# Reviewing a Nanobody Interface on a YbaB/EbfC Family Protein

The binder covers a mixed surface. One side is helical, running from V79 through N82, I83, A85 and A86 to E89, L90 and Q93, with K20, E24 and F28 on helix nearby. The other side is extended: Q31 in a loop, then T32, F33, E34 and Q35 in a strand, with E45 in another. Greasy patches therefore sit among acidic and polar groups. The target is a YbaB/EbfC family nucleoid-associated protein from Mycoplasmoides, possibly one domain of it.

Target sequence: MKDPRMLKRMMDEAKKAQQKLENEMTKFEAQTFEQTFGTNHIKIEIKGSLEIVKLEINSSLLEDKEFLEETVVDAINQVVKNIIAAKEELEQQLMPKQNLF

The binder is a nanobody, numbered sequentially along the chain shown.

Starting design, the first template: QVQLVESGGGLVQPGRSLRLSCAASGYTRGFFREAWYRQAPGKQRELVASILRFVLKSYADSVKGRFTISRDNGKNTVYLQMNSLKPEDTAVYYCNVGVDLYWGQGTQVTVSS

Modelled complex:
């Protein structure tokens, strides 16, 4: 026998939690983040959706094309990895917990 | 028990700088997100700056280029460097870790001639 008031409260709490997760995911994907690499050699601005918005390269890197290309690729891969990891951590914080016995 | 203590607020003239600090205690793991919010009288609380995973920074358009969020991992402290302050920056500033998980009590910043 289930208490109808307890069941409704549980359903309301689950709906609220799901809505918060959806809202926070939408906000995260629209948010613009920035990360710098090296001693301000490269700065990348990227959205939580992974859209790269801006790339700034310090002129000191222009002296060696191969080093520049490698450094940019490494910076992009790192920032993408960080965004993906940050999104996963947000989801873990906001996911409804199951009560396990 | 996690506690967040803000400091560094005050009354300053326009164009001056302040540095806010948020010291965290009772917390031995980094959160993925640390942030500064502000709330002016009669307005909704707004996100000012955030730092995720110690390296991913984000700023409100109104403060970009003037404010810098940073952290000192050794002191478990998050900072907000506020340069070129304007009267519209007047608000109570709050630090936050997680998504609405823990909040400080706030520190007043007043920018006025």
């Amino acid at each position: 026998m289930k208490d109808p008031r307890m069941l409704k409260r549980m359903m309301d709490e689950a709906k609220k939690a799901q809505q918060k997760l959806e809202n926070e995911m939408t906000k995260f994907e629209a948010q613009t983040f920035e990360q710098t690499f090296g001693t301000n050699h490269i700065k990348i601005e990227i959205k939580g959706s992974l859209e790269i918005v801006k790339l700034e390269i310090n002129s000191s890197l222009l002296e060696d094309k191969e080093f520049l290309e490698e450094t940019v690729v490494d910076a992009i891969n790192q920032v993408v990895k960080n965004i993906i990891a940050a999104k996963e951590e947000l989801e873990q914080q906001l996911m409804p917990k199951q009560n396990l016995f | 028990q996690v506690q967040l203590v803000e400091s560094g607020g005050g009354l300053v003239q326009p164009g001056r700088s302040l540095r806010l600090s948020c010291a965290a205690s009772g917390y031995t793991r980094g959160f993925f997100r640390e942030a500064w919010y502000r709330q002016a009288p009669g307005k909704q609380r707004e996100l000012v700056a955030s730092i995720l995973r110690f390296v991913l920074k984000s700023y409100a358009d109104s403060v970009k280029g003037r404010f810098t969020i940073s952290r000192d991992n050794g002191k478990n402290t998050v900072y907000l460097q506020m340069n070129s302050l304007k009267p519209e920056d007047t608000a109570v500033y709050y630090c936050n870790v997680g998504v609405d998980l823990y909040w400080g009590q706030g520190t007043q910043v007043t920018v006025s001639s």

All structures here are modelled, and every ranking comes from a computed interface score rather than a laboratory measurement.

In the starting model, CDR2 does much of the work. Binder residues L52 and L56 meet greasy target side chains, R53 faces E89, and S58 reaches Q31 and T32. CDR1 contributes F32, CDR3 contributes V99 and D100, and framework K64 pairs with E45.

## R53N

R53, in CDR2, hydrogen-bonds to target N82, forms a salt bridge with E89, and lies against N82, A85 and A86. Asparagine is shorter and uncharged.

This candidate ranks worse, so the template stands. N53 makes no lasting contact with the target, and the backbone hydrogen bond from V99 to Q93 also disappears. The likely reason is the loss of a positive charge facing E89.

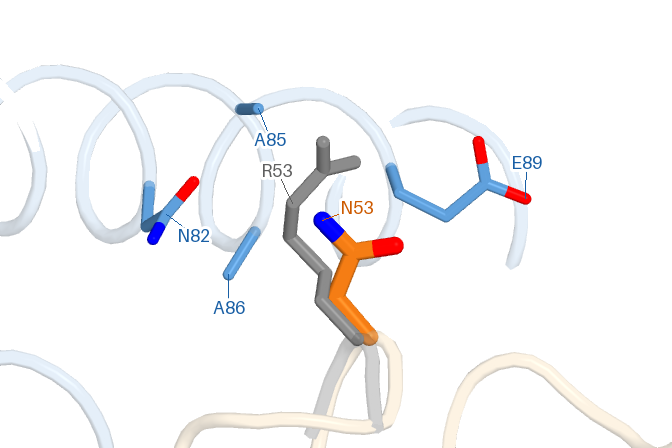
R53N, with the old side chain in gray, the new one in orange, and target residues N82, A85, A86 and E89 in blue. In every panel, a dashed line is a polar contact in that particular model; a bond that most other predictions lack is treated as absent in the text.

## L52I

L52, in CDR2, sits among F28, F33 and A86 of the target. Isoleucine rearranges the same number of carbons into a branched shape.

The candidate ranks about level with the template, which is kept. I52 still meets F33 and A86 but gives up F28, while binder F32 loses Q93 and L56 loses Q35. The near tie probably reflects how alike the two side chains are in size and greasiness.

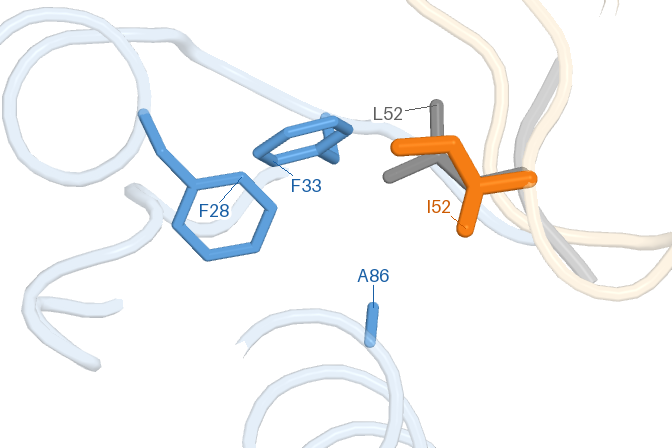
L52I beside target residues F28, F33 and A86.

## V55P + L56F

Two neighbors in CDR2 change together. V55 rests on target Q35; L56 touches F33, Q35, N82 and I83.

The pair ranks far worse, and neither replacement is carried forward. P55 only grazes E34 and Q35. F56 keeps its predecessor's contacts and adds V79, and F54 gains contacts too, but R53 loses N82 and A85. One plausible reading is that a bulkier ring and a rigid proline disturb the loop around R53. The candidate cannot show which replacement matters more.

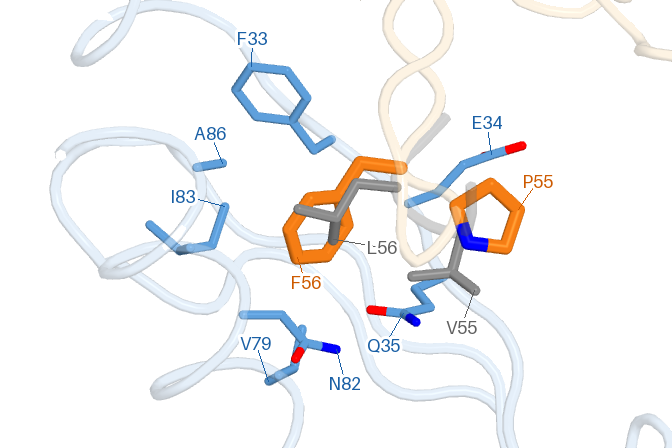
V55P + L56F near target residues F33, E34, Q35, V79, N82, I83 and A86.

## V99F

V99, in CDR3, lies against target E24 and Q93, and its backbone hydrogen-bonds to Q93. Phenylalanine puts a large aromatic ring in place of a small side chain.

This one ranks worse than the template, which remains in use. F99 leans on E89, L90 and Q93 instead, leaving E24. Around it, F32 loses L90 and L52 loses F28. The ring's extra bulk may be displacing neighbors that were already well placed.

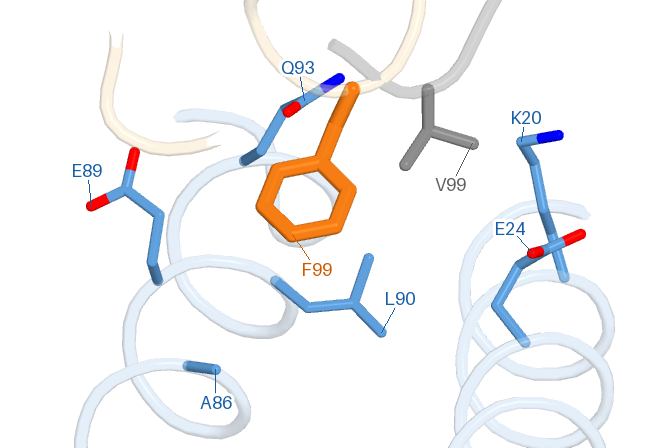
V99F with target residues K20, E24, A86, E89, L90 and Q93.

## L56N + G98Y

L56 again sits against F33, Q35, N82 and I83 of the target, now replaced by polar asparagine. In CDR3, G98 makes only glancing contact with Q93 and becomes a large tyrosine.

Together they rank far worse, and the template is unchanged. Neither new side chain can be placed reliably in the model, so there are no contacts to interpret. Swapping a greasy side chain for a polar one beside F33 and I83 is a likely cost, but the contribution of G98Y cannot be separated from it.

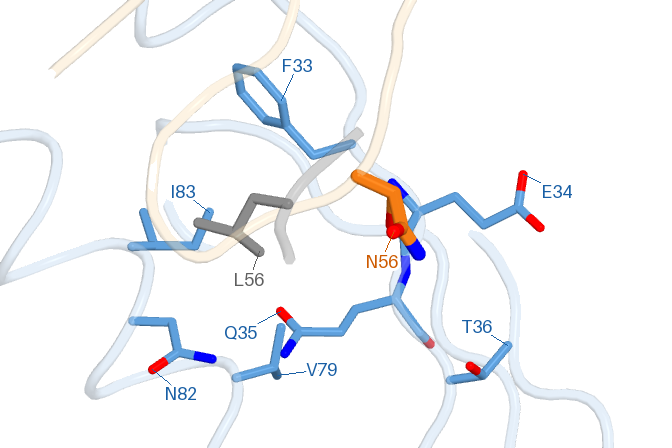
The L56N replacement near target residues F33, E34, Q35, T36, V79, N82 and I83.

## F32L + D100N

F32, in CDR1, spreads over target E89, L90 and Q93. D100, in CDR3, forms a salt bridge with K20. The first replacement trims an aromatic ring; the second removes a negative charge.

The candidate ranks worse, and both residues revert. L32 keeps only E89, and N100 has no stable partner. Nearby, V99 loses E24 and L52 loses F28. Losing the charge pairing with K20 is a reasonable suspect, though F32L changes at the same time.

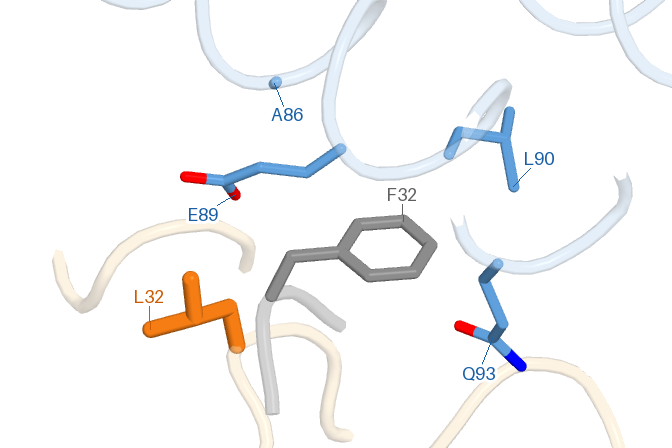
The F32L replacement beside target residues A86, E89, L90 and Q93.

## K57E

K57, in CDR2, joins target E34 through a hydrogen bond between the two backbones. Glutamate reverses the side chain's charge.

The result is roughly a tie, and the template stays as it is. The backbone bond survives, although E57 now places a negative charge close to E34. R53 loses its hydrogen bond to N82, and L56 loses Q35. Since the main link does not depend on the side chain, the replacement is probably tolerated for that reason.

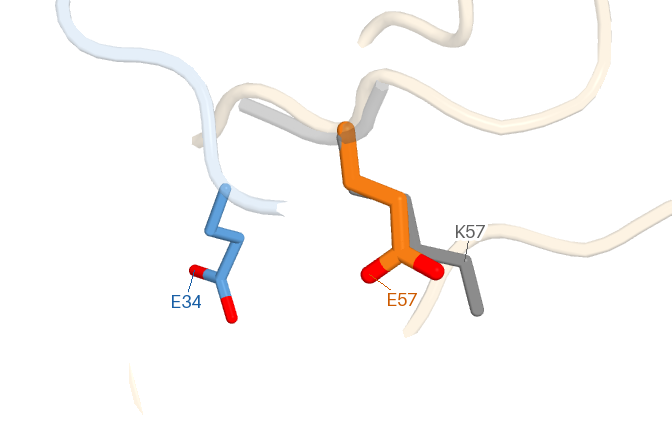
K57E next to target residue E34.

## F32L + L52V

F32L returns with a different partner. F32 covers E89, L90 and Q93 of the target, while L52 sits among F28, F33 and A86. Both replacements are smaller than the residues they remove.

This pair ranks better and becomes the new template, carrying L32 and V52. The contacts do not explain the gain: L32 has no lasting contact with the target, and V52 only brushes A86. Relief of crowding is possible, but the model does not demonstrate it, and the benefit belongs to the pair rather than to either change.

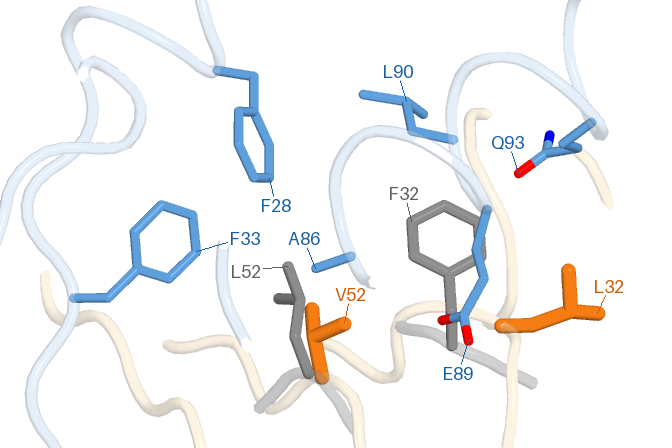
F32L + L52V with target residues F28, F33, A86, E89, L90 and Q93.

## S58D + V99T

In CDR2, the S58 side chain hydrogen-bonds to Q31 and to the backbone of T32, and also rests on Q31. In CDR3, V99 touches E24, and its backbone bonds to Q93. Aspartate adds a negative charge; threonine adds polarity.

The candidate ranks far worse, leaving the template with S58 and V99. D58 keeps a hydrogen bond to Q31 but loses the one to T32, while T99 shifts to L90 and leaves E24. The lost contacts fit the drop, but the two replacements cannot be judged separately.

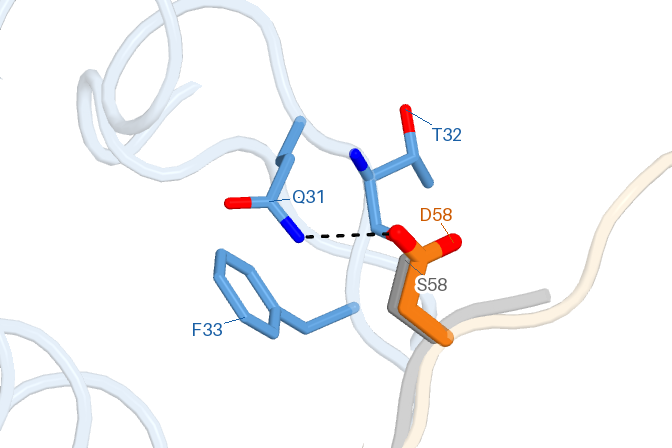
The S58D replacement near target residues Q31, T32 and F33.

## V99F beside L32 and V52

The same phenylalanine is now placed in the newer template, where V99 still touches target E24 and its backbone still bonds to Q93.

It ranks worse here too, so V99 stays. F99 reaches F28, E89 and L90, and L32 gains contacts with A85 and E89. However, R53 loses its salt bridge with E89 and its contact with A86. As before, the added bulk appears to come at the neighbors' expense.

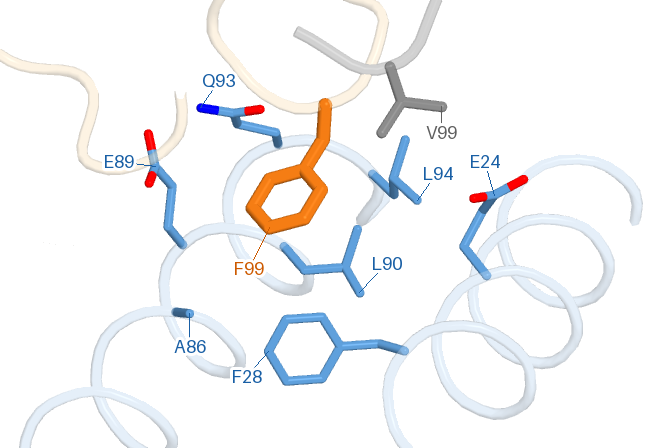
V99F in the template with L32 and V52, near target residues E24, F28, A86, E89, L90, Q93 and L94.

## L56E

In this template L56 rests against F33, N82 and I83 of the target. Glutamate exchanges that greasy side chain for a negatively charged one, with no other replacement alongside.

The candidate ranks far worse, and L56 is retained. E56 has no reliable position in the model, so its contacts cannot be described. A charged group is likely a poor match for the greasy surface of F33 and I83.

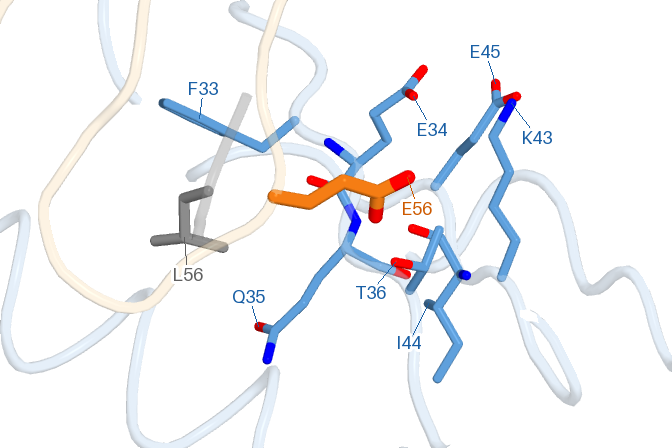
L56E, laid onto the earlier design's pose, near target residues F33, E34, Q35, T36, K43, I44 and E45.

## F31Y

F31, in CDR1, touches only E89 of the target in the current template. Tyrosine keeps the aromatic ring and adds a polar hydroxyl.

This candidate ranks better, so Y31 joins L32 and V52 in the template. Y31 lies across A86, E89, L90 and Q93, and its backbone also hydrogen-bonds to Q93. A side chain both aromatic and polar plausibly suits this mix of greasy and polar neighbors.

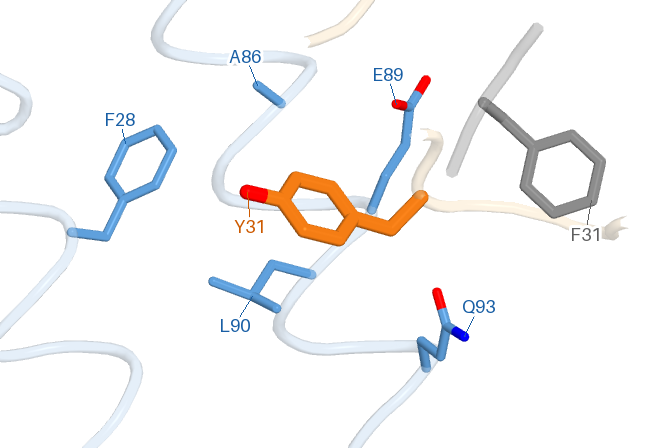
F31Y with target residues F28, A86, E89, L90 and Q93.

## R53N beside Y31

R53 still hydrogen-bonds to target N82, pairs with E89, and rests on A85, A86 and E89. The asparagine replacement is now examined next to Y31.

It ranks far worse, and the arginine stays. N53 merely skims N82. L32, V52 and V99 each pick up a contact, yet Y31 loses A86 and L90. The missing positive charge opposite E89 again offers the simplest explanation.

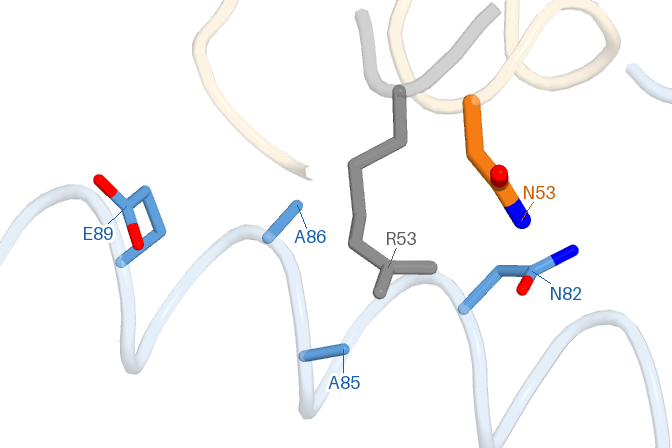
R53N in the template with Y31, near target residues N82, A85, A86 and E89.

## G98K + V99F

G98 has no lasting contact with the target, while neighboring V99 touches E24. The pair brings a long, positively charged side chain and a bulky aromatic one into CDR3.

The combination ranks far worse, and the template keeps both original residues. K98 just reaches Q93; F99 rests on L90 and Q93 but leaves E24. R53 gains N82 and loses its packing against E89. Added bulk at position 99 may again be unhelpful, but this pair alone does not isolate it.

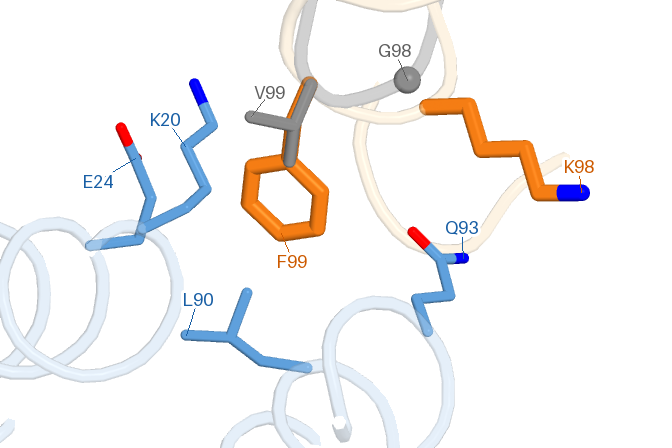
G98K + V99F beside target residues K20, E24, L90 and Q93.

## V52I

V52 touches F33 of the target. Isoleucine is slightly larger and equally greasy.

The candidate ranks worse, so V52 remains. I52 meets both F33 and A86, S58 gains F33, and the V99 backbone bonds to Q93. Against those gains, Y31 loses A86 and L90. The extra bulk may crowd Y31, an inference that direct contacts at position 52 would not reveal.

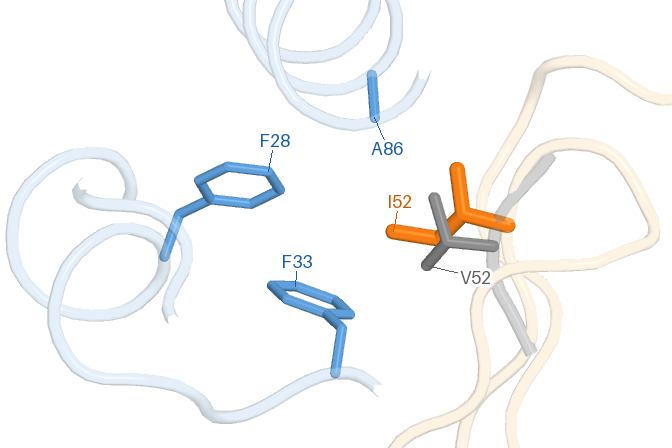
V52I near target residues F28, F33 and A86.

## V99F beside Y31

V99 touches target E24. Phenylalanine is placed there once more, this time with Y31 present and G98 unchanged.

It ranks far worse, and V99 is kept. F99 touches F28, A86, E89 and L90, and its backbone bonds to Q93. Meanwhile, Y31 loses A86 and L90, and R53 loses A85. The large ring probably competes with Y31 for the same surface.

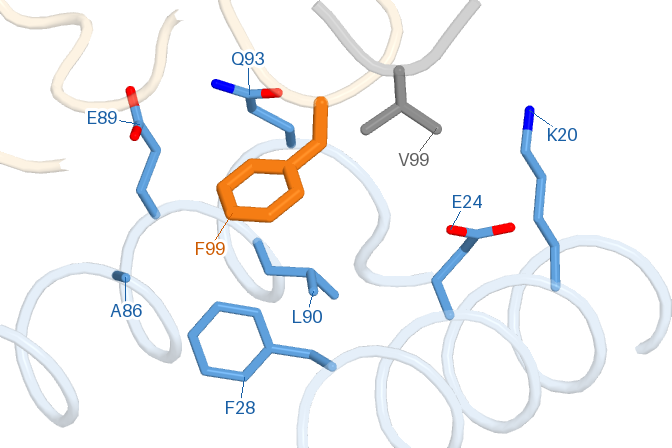
V99F in the template with Y31, near target residues K20, E24, F28, A86, E89, L90 and Q93.

## G98K

G98 makes no lasting contact with the target. Here lysine arrives without any change at position 99.

The ranking is essentially unchanged, and the template keeps G98. K98 rests on Q93, but R53 loses its hydrogen bond to N82 and its packing against E89. The new contact and the lost ones may roughly offset each other.

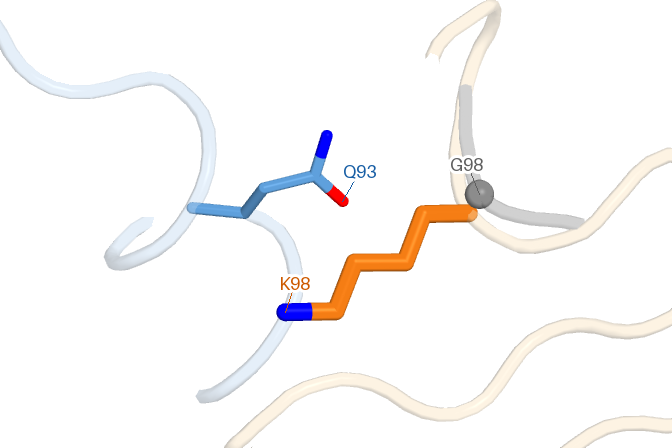
G98K beside target residue Q93.

## The final design

The best-ranked design is the template carrying F31Y + F32L + L52V. It ranks better than the start, and its interface is modelled with confidence.

Final sequence: QVQLVESGGGLVQPGRSLRLSCAASGYTRGYLREAWYRQAPGKQRELVASIVRFVLKSYADSVKGRFTISRDNGKNTVYLQMNSLKPEDTAVYYCNVGVDLYWGQGTQVTVSS

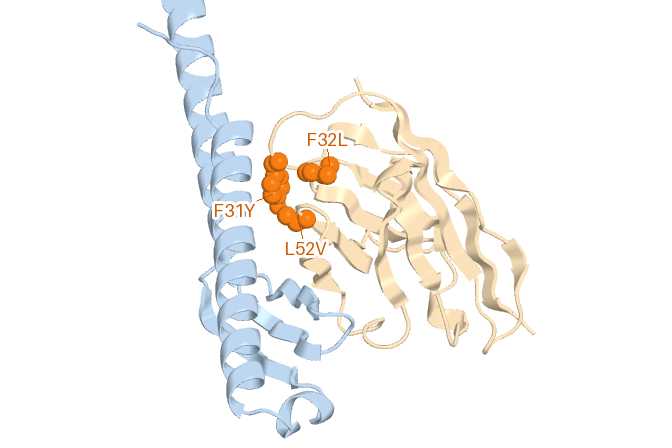
The whole final complex, with the target in pale blue, the binder in pale orange, and the side chains that differ from the start as orange spheres.

## What this target wants from a binder

The predictions favor a positive charge at position 53, facing E89 and close to N82. Asparagine ranks lower there in both templates. They also favor a greasy, medium-sized side chain at position 56, against F33 and I83: glutamate alone is heavily penalized, while the poor results with asparagine and phenylalanine come from paired changes.

At position 31, tyrosine is favored for its reach across A86, E89, L90 and Q93. Its neighbors seem to need restraint. Valine at 52 outranks isoleucine in the later template, although leucine and isoleucine tie in the original. Leucine at 32 succeeds with V52 but not with D100N, so its own value remains unsettled.

Small, greasy valine suits position 99 beside E24. Phenylalanine ranks lower there in every template; threonine also fails, but only alongside S58D. Keeping S58 near Q31 and T32, and D100 opposite K20, is sensible, though neither has been tested alone.

Positions 57 and 98 look more permissive: K57E and G98K each leave the ranking about level. What the predictions advise against is bulk that displaces Y31 or R53, and charge placed against the greasy patch at F33 and I83. A new contact is not enough if better-placed neighbors lose theirs.